The target is transcription factor Pcc1 from Acidilobus.

Target sequence: MIEVRVEVGDPATSASVVDSLNVDNKLTPKGVTATCQQEGSLVICKVRVKECDDPRRVLTARNTIDDLLINLRASLASIRALKGSEG

Starting binder: SKEVEEKMVSSFRKISSEAEKKFLGGETGIHLEADNLILEINSSGDQIRLVYVHPESGMRLEIIVTMSSEEALKKNISYVLDFLLALIKKFFFN

Computed backbone of the complex, before any changes:
């Protein structure tokens, strides 16, 4: 299992990011699940791969994790641009 | 910034090389720090944890990889370390 935790600074931002990411997480490959949740101002995403002691299974999750991080960064940049912040 | 990225990569390579050497040598419960990085392998040897705090933005990224066993993490340690570095680069420096 791979867990990614990002501090985003405020609960409204974390909620918006989580909602955006969970829409995309429905398109994961077979044998991969991705779920995101907020804890206050923290975004927590968990990616699970069946039989993750095989290097090839880790590769299957790599594209999912890459897409997740790209989408997380893009969502943060969009929210911060609306607030006049740059991160 | 390019300078911040180069420092991160240099620091990461230093602590990841040391962690890999210790772990493959049979050590667990490894905790290494460099500047804005923390790299840990838990006592069970099945989990590796990376923390990076970007020095300009203050944004904190934490990545935890849990394998099925210590043996599985040992088999994949080099790949997992390269993967962790790639994730920091994608999130902060792409």
């Amino acid at each position: 299992m791979i867990e990614v935790r990002v501090e985003v600074g405020d609960p409204a931002t974390s909620a918006s990011v989580v909602d955006s990411l969970n829409v995309d997480n429905k398109l994961t490959p077979k044998g991969v699940t991705a779920t995101c949740q907020q804890e206050g101002s923290l975004v927590i995403c968990k990616v699970r791969v069946k039989e993750c002691d095989d290097p090839r299974r880790v590769l299957t999750a790599r594209n999912t994790i890459d897409d997740l991080l790209i989408n997380l960064r893009a969502s943060l940049a969009s929210i911060r641009a609306l607030k006049g912040s740059e991160g | 910034s390019k300078e911040v990225e180069e420092k991160m990569v240099s620091s990461f390579r230093k602590i990841s090389s040391e962690a890999e050497k210790k772990f493959l040598g049979g050590e667990t419960g490894i905790h290494l720090e460099a500047d804005n990085l923390i790299l840990e392998i838990n006592s069970s040897g099945d989990q590796i944890r990376l923390v990076y705090v970007h020095p300009e933005s203050g944004m904190r990224l934490e990545i935890i990889v849990t394998m099925s066993s210590e043996e599985a993490l040992k088999k994949n340690i080099s790949y997992v370390l390269d993967f962790l570095l790639a994730l920091i680069k994608k999130f902060f420096f792409n």

All structures here, and the binding outcomes drawn from them, were computed rather than measured.

## Mutant 1: Glu62Asp and Phe91Val

Glu62Asp with Phe91Val, compared with the starting binder, was predicted to reduce affinity. Binder Glu62, on strand 4, had paired backbones with target Arg5 and rested against it. Phe91, on helix 2, had nestled among target Val6, Leu69, Leu72 and Arg73. The mutant could not be placed reliably on the target. Valine may be too small for that largely hydrophobic patch, but either swap could be responsible. The start remained the baseline.

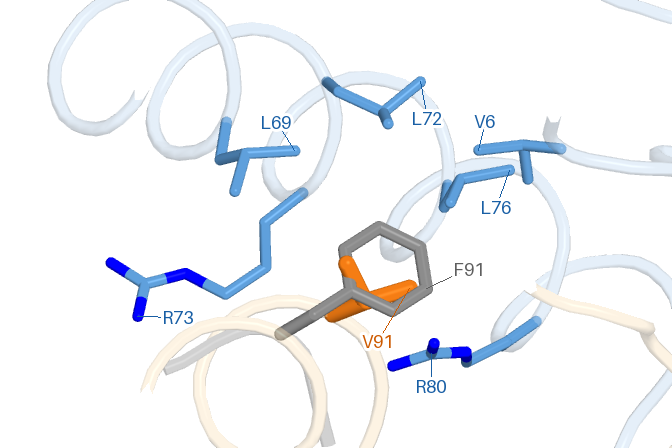
Phe91Val, with the old side chain gray, the new one orange, and target residues including Val6, Leu69, Leu72 and Arg73 blue. In every panel, a dashed line is a polar contact in that particular model; the text counts only contacts that most of the models share.

## Mutant 2: Thr66Ile

Thr66Ile was expected to make binding neither stronger nor weaker. This strand 4 position kept its backbone hydrogen bond to target Met1, as such bonds need no particular side chain. Isoleucine added packing against Met1 without evident benefit and was not kept.

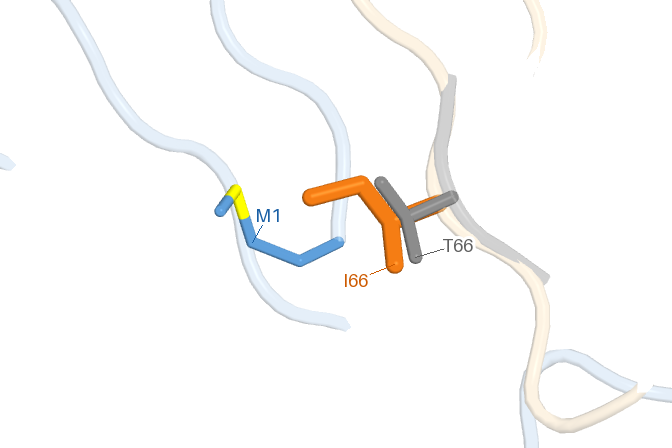
Thr66Ile beside target Met1.

## Mutant 3: Leu87Ala

All told, the Leu87Ala mutant bound more strongly in the prediction. From helix 2, leucine had pressed against target Ile65 and Leu69, whereas alanine only grazed Leu69. Meanwhile, binder Phe91 gained contact with target Leu76, so removing bulk may have let the helix settle more comfortably. This mutant became the baseline.

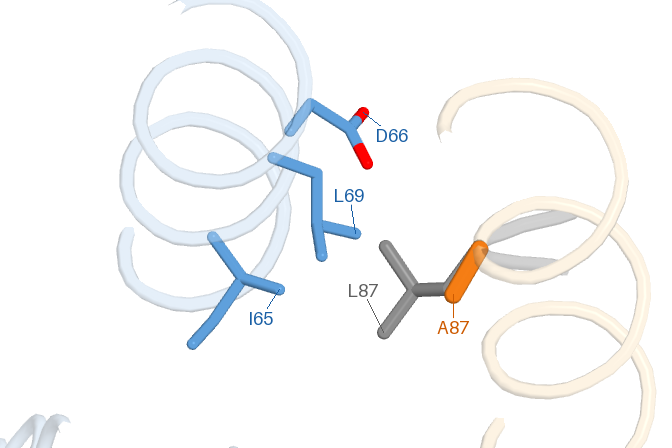
Leu87Ala with target Ile65, Asp66 and Leu69.

## Mutant 4: Tyr79Phe

Introduced into the new baseline, Tyr79Phe was a neutral change for predicted binding. The helix 2 tyrosine had leaned on target Val58 and Arg62, while phenylalanine, lacking the hydroxyl, merely brushed target Pro55. Those tyrosine contacts appeared dispensable, and the baseline stood.

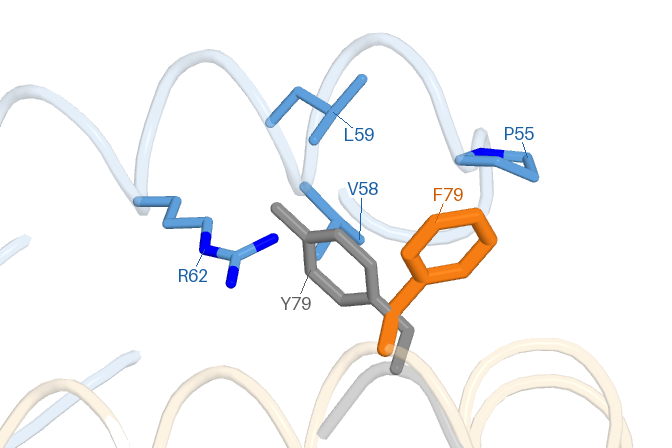
Tyr79Phe near target Pro55, Val58, Leu59 and Arg62.

## Mutant 5: Leu61Glu and Ala87Leu

Leu61Glu with Ala87Leu was predicted to lower affinity relative to the baseline. On strand 4, Leu61 had lightly touched target Val4, Arg5, Val6 and Leu69; glutamate lay against Val6. The restored Leu87 again met target Ile65 and Leu69. Binder Met59 gained contact with target Glu7, but it and Phe91 both lost target Leu76.

Undoing the helpful alanine could explain the decline. A charge among hydrophobic groups may also have cost something, though it was not tested alone. Both swaps were dropped.

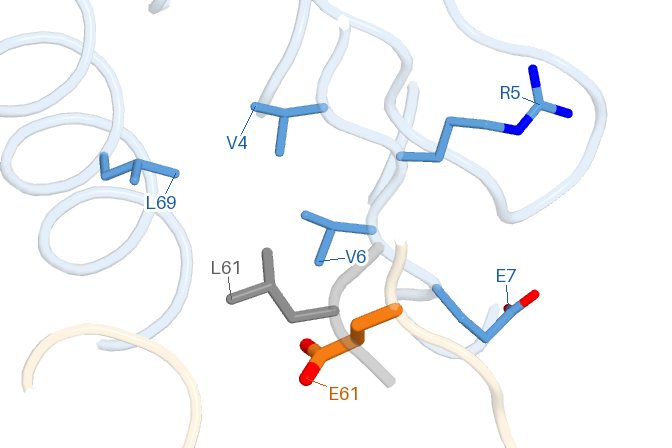
Leu61Glu with target Val4, Arg5, Val6, Glu7 and Leu69.

## Mutant 6: Tyr79Leu and Lys90Asn

There was reason to expect that Tyr79Leu with Lys90Asn left binding strength about the same. On helix 2, position 79 shifted from target Val58 and Arg62 to Pro55, and position 90 traded a salt bridge with target Asp66 for a hydrogen bond. Binder Ala72, Lys75 and Asn76 gained packing while Ile64 lost some, perhaps evening things out. Neither swap was kept.

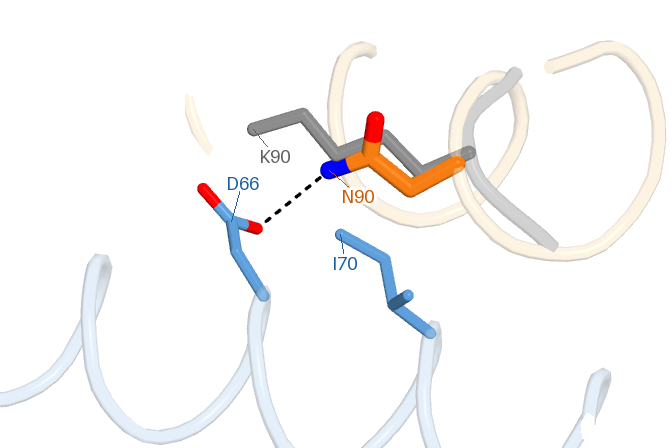
Lys90Asn beside target Asp66 and Ile70.

## Mutant 7: Tyr79Ile

Overall, the Tyr79Ile mutant was modelled as binding no differently. Isoleucine retained target Val58 but not Arg62, and binder Ala72 picked up target Asp53. Position 79 apparently did not need an aromatic ring. The baseline kept its tyrosine.

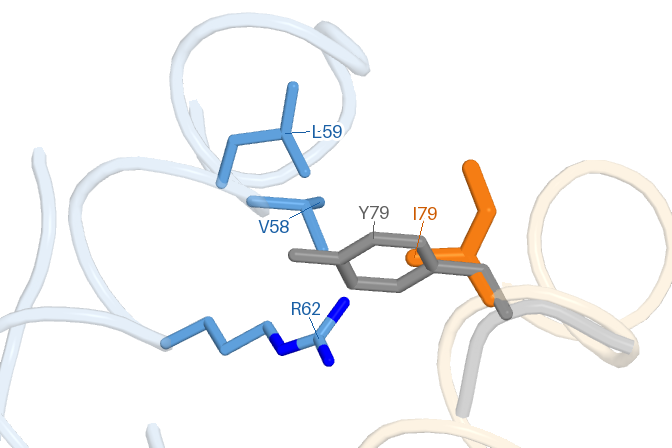
Tyr79Ile with target Val58, Leu59 and Arg62.

## Mutant 8: Phe83Met and Ala86Ser

Introduced together into helix 2, Phe83Met and Ala86Ser were a large improvement for predicted binding. Phenylalanine had contacted target Ile2, Arg62 and Ile65; methionine kept the first two and reached Ala61 in place of Ile65. Binder Ala86 had only skimmed target Arg62, whereas serine hydrogen-bonded to target Asp66.

Elsewhere, binder Met67, Ala72 and Lys75 gained packing with target Cys52, Asp53 and Pro55, respectively. Binder Ile64 lost its packing with target Glu3, Lys90 its salt bridge to Asp66, and Asn94 its backbone hydrogen bond with Arg73.

Flexible methionine may fit better than a rigid ring, and serine supplies a hydroxyl for a carboxylate, but neither swap can be credited alone. Both joined Leu87Ala in the baseline.

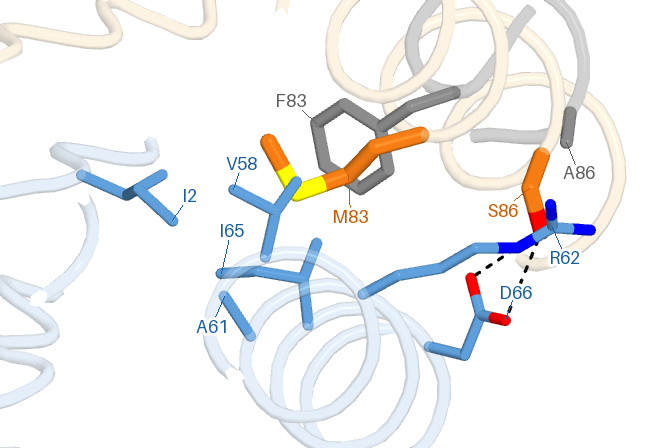
Phe83Met and Ala86Ser with target Ile2, Ala61, Arg62, Ile65 and Asp66.

## Mutant 9: Asp82Pro and Phe91His

Asp82Pro with Phe91His, compared with this baseline, was predicted to reduce affinity. Position 82 hardly met target Arg62 before or after. Histidine held target Val6 and Leu69 but lost Leu72 and Arg73, although binder Met59 and Asn76 gained contacts. Proline may have disturbed helix 2, and the more polar histidine may suit the hydrophobic patch poorly. The pair was discarded.

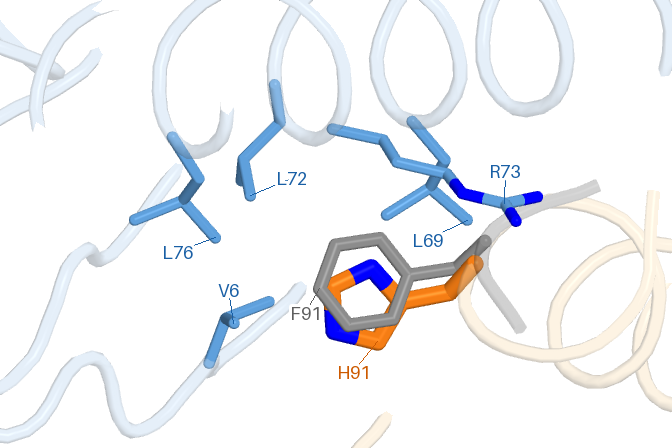
Phe91His among target Val6, Leu69, Leu72 and Arg73.

## Mutant 10: Phe91Ile and Asn94Asp

Phe91Ile with Asn94Asp was expected neither to strengthen nor to weaken binding. Isoleucine kept only target Val6 and Leu69, just as histidine had, suggesting that those lost contacts alone did not explain the previous result. In the binder's tail, position 94 exchanged packing against target Arg73 for a backbone hydrogen bond, and binder Lys90 gained one with Arg73 too. The baseline was unchanged.

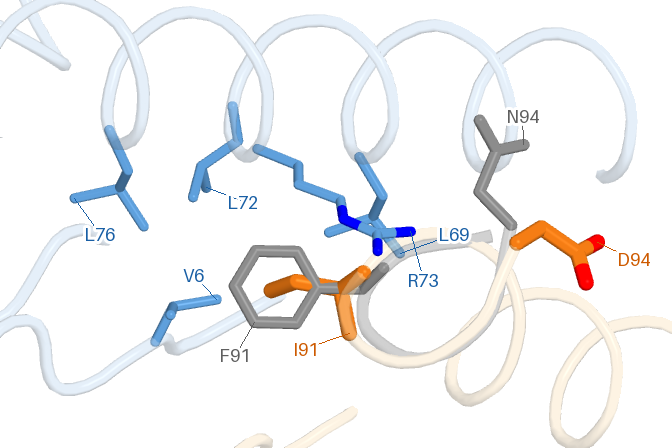
Phe91Ile and Asn94Asp with target Val6, Leu69, Leu72 and Arg73.

## Mutant 11: Ile64Met

On balance, the Ile64Met mutant was computed to bind much like the baseline. Methionine preserved strand 4's backbone bond to target Glu3 and added packing there. Binder Asn94 gained a backbone hydrogen bond with target Arg73, while Glu62 lost its salt bridge to target Arg5. The swap was not carried forward.

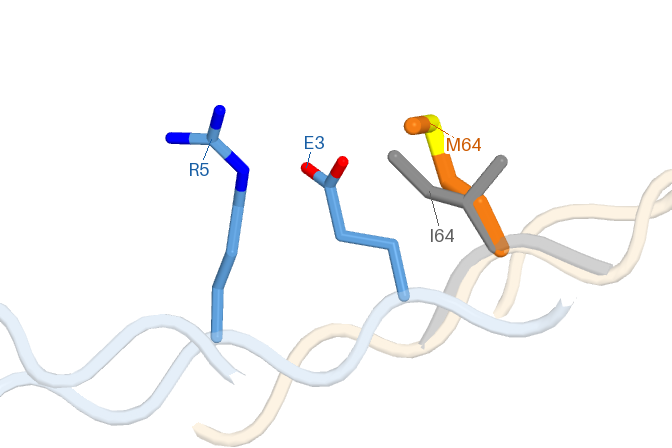
Ile64Met beside target Glu3 and Arg5.

## Mutant 12: Arg60Lys and Phe91Leu

In this binder, Arg60Lys with Phe91Leu was neutral for predicted binding. On strand 4, lysine paired backbones with target Glu7 as arginine had. Leucine retained target Val6, Leu69 and Arg73 while losing Leu72, again suggesting that a sizeable hydrophobic side chain sufficed. Neither swap was adopted.

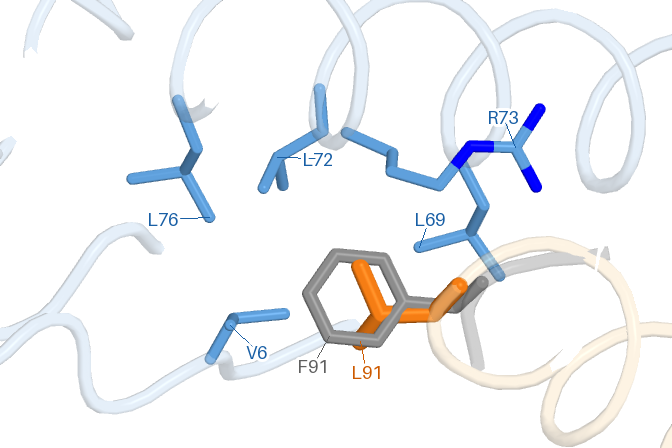
Phe91Leu among target Val6, Leu69, Leu72 and Arg73.

## Mutant 13: Lys90Asn

Lys90Asn alone was predicted to preserve affinity. Like lysine, asparagine lay against target Asp66 and Ile70, and it added a hydrogen bond to Asp66. Both it and binder Asn94 gained backbone hydrogen bonds with target Arg73. A positive charge seemed unnecessary here, though the baseline retained lysine.

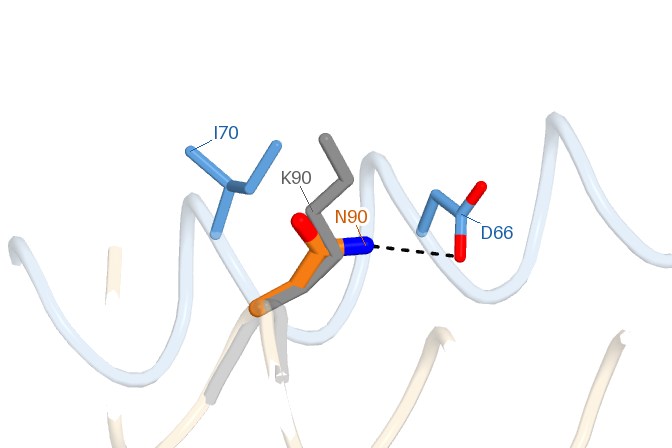
Lys90Asn with target Asp66 and Ile70.

## Mutant 14: Lys75Asn and Ser86Asn

There was reason to expect that Lys75Asn with Ser86Asn made binding weaker. On helix 2, Lys75 had rested on target Pro55, but the shorter asparagine found no lasting partner. Asn86 kept the hydrogen bond to target Asp66 and added contact with Arg62, while binder Met83 lost target Ala61. Either lysine's lost reach or extra bulk at position 86 might explain the result. Both swaps were dropped.

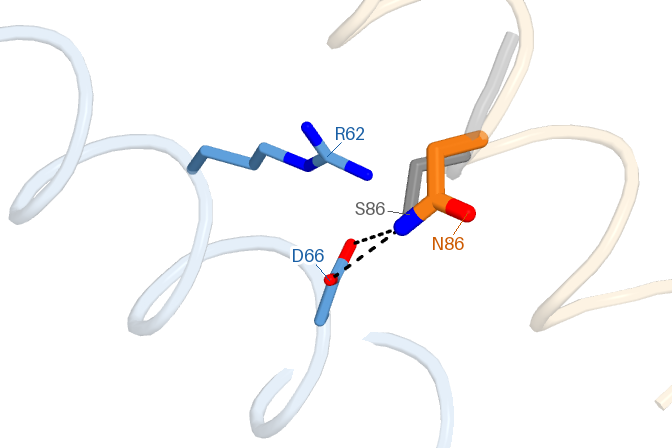
Ser86Asn near target Arg62 and Asp66.

## Mutant 15: Ile63Val and Lys90Ser

All told, the mutant with Ile63Val and Lys90Ser bound no differently in the model. On strand 4, valine settled against target Val4, where isoleucine had made only glancing contacts. Serine kept lysine's packing partners and hydrogen-bonded to target Asp66. Binder Ser86 gained target Arg62, while Met83 lost target Ile2. The baseline stood.

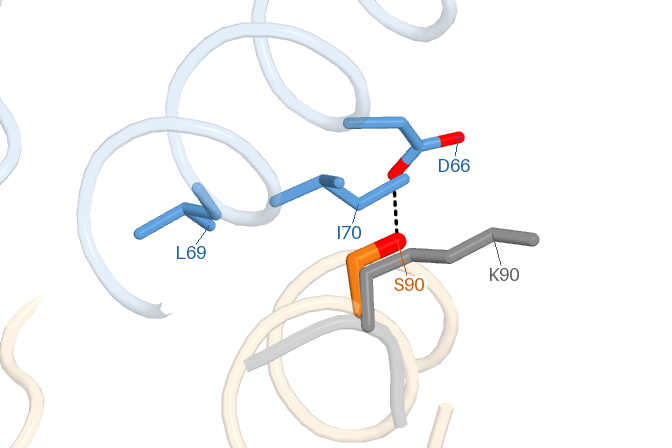
Lys90Ser with target Asp66, Leu69 and Ile70.

## Mutant 16: Glu62Trp and Ile64Arg

Introduced into strand 4, Glu62Trp and Ile64Arg were a neutral change for computed binding. Tryptophan gave up the salt bridge to target Arg5 but lay across Glu3 and Arg5, while arginine formed a possibly compensating salt bridge with Glu3. Both positions kept their backbone bonds, although binder Arg60 lost its bond to target Glu7. Neither swap was kept.

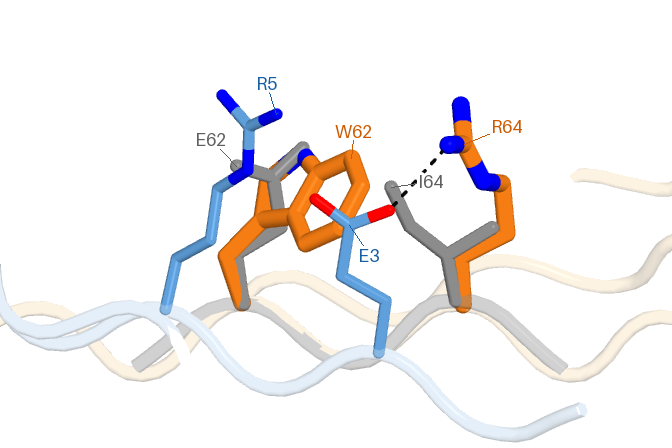
Glu62Trp and Ile64Arg beside target Glu3 and Arg5.

## Mutant 17: Met83Gln and Phe91Glu

Met83Gln with Phe91Glu, compared with the baseline, was predicted to reduce affinity sharply. Met83 had sat against target Ile2, Ala61 and Arg62, and Phe91 in the patch around target Val6 and Leu69. No dependable arrangement of the complex emerged, so the new contacts were unknown. Polar or charged groups at two largely nonpolar sites plausibly cost too much to bury. The pair was rejected.

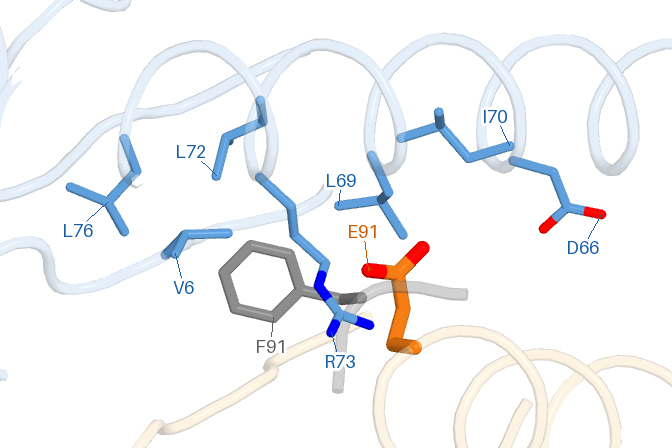
Phe91Glu with target residues including Val6, Leu69, Leu72 and Arg73.

## What the target wants

The best design was mutant 8, carrying Phe83Met, Ala86Ser and Leu87Ala, and its predicted binding was far better than the start's.

Final binder: SKEVEEKMVSSFRKISSEAEKKFLGGETGIHLEADNLILEINSSGDQIRLVYVHPESGMRLEIIVTMSSEEALKKNISYVLDMLLSAIKKFFFN

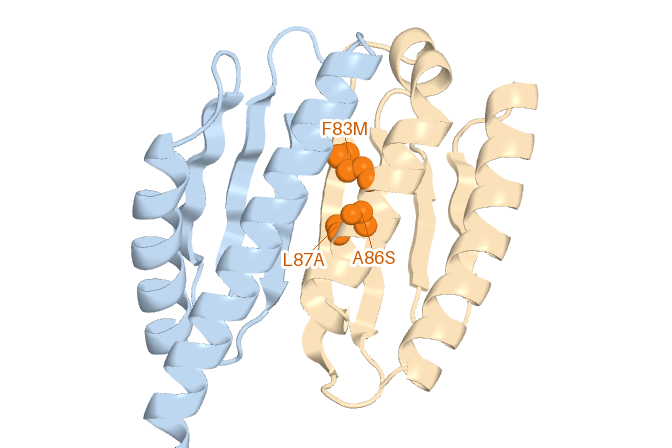
The final complex, with the target pale blue, the binder pale orange and the side chains that differ from the start as orange spheres.

The predictions favored a binder strand that paired with target Glu7, Arg5, Glu3 and Met1 through positions 60, 62, 64 and 66. These backbone links accommodated a range of side chains.

On helix 2, they favored Met83 against target Ile2, Ala61 and Arg62, combined with Ser86 bonding to target Asp66. Alanine outperformed leucine at 87, the only gain traced to a single swap. Position 91 suited a substantial hydrophobic residue (phenylalanine, leucine or isoleucine) against target Val6 and Leu69. Position 79 accepted several hydrophobic side chains, and position 90 accepted lysine, asparagine or serine facing target Asp66.

The predictions argued against valine, histidine or glutamate at binder position 91, and against Glu61, Asp62, Asn75, Pro82, Gln83 and Asn86. Each of these appeared only alongside another swap, so they are choices to avoid provisionally, with their individual costs unresolved.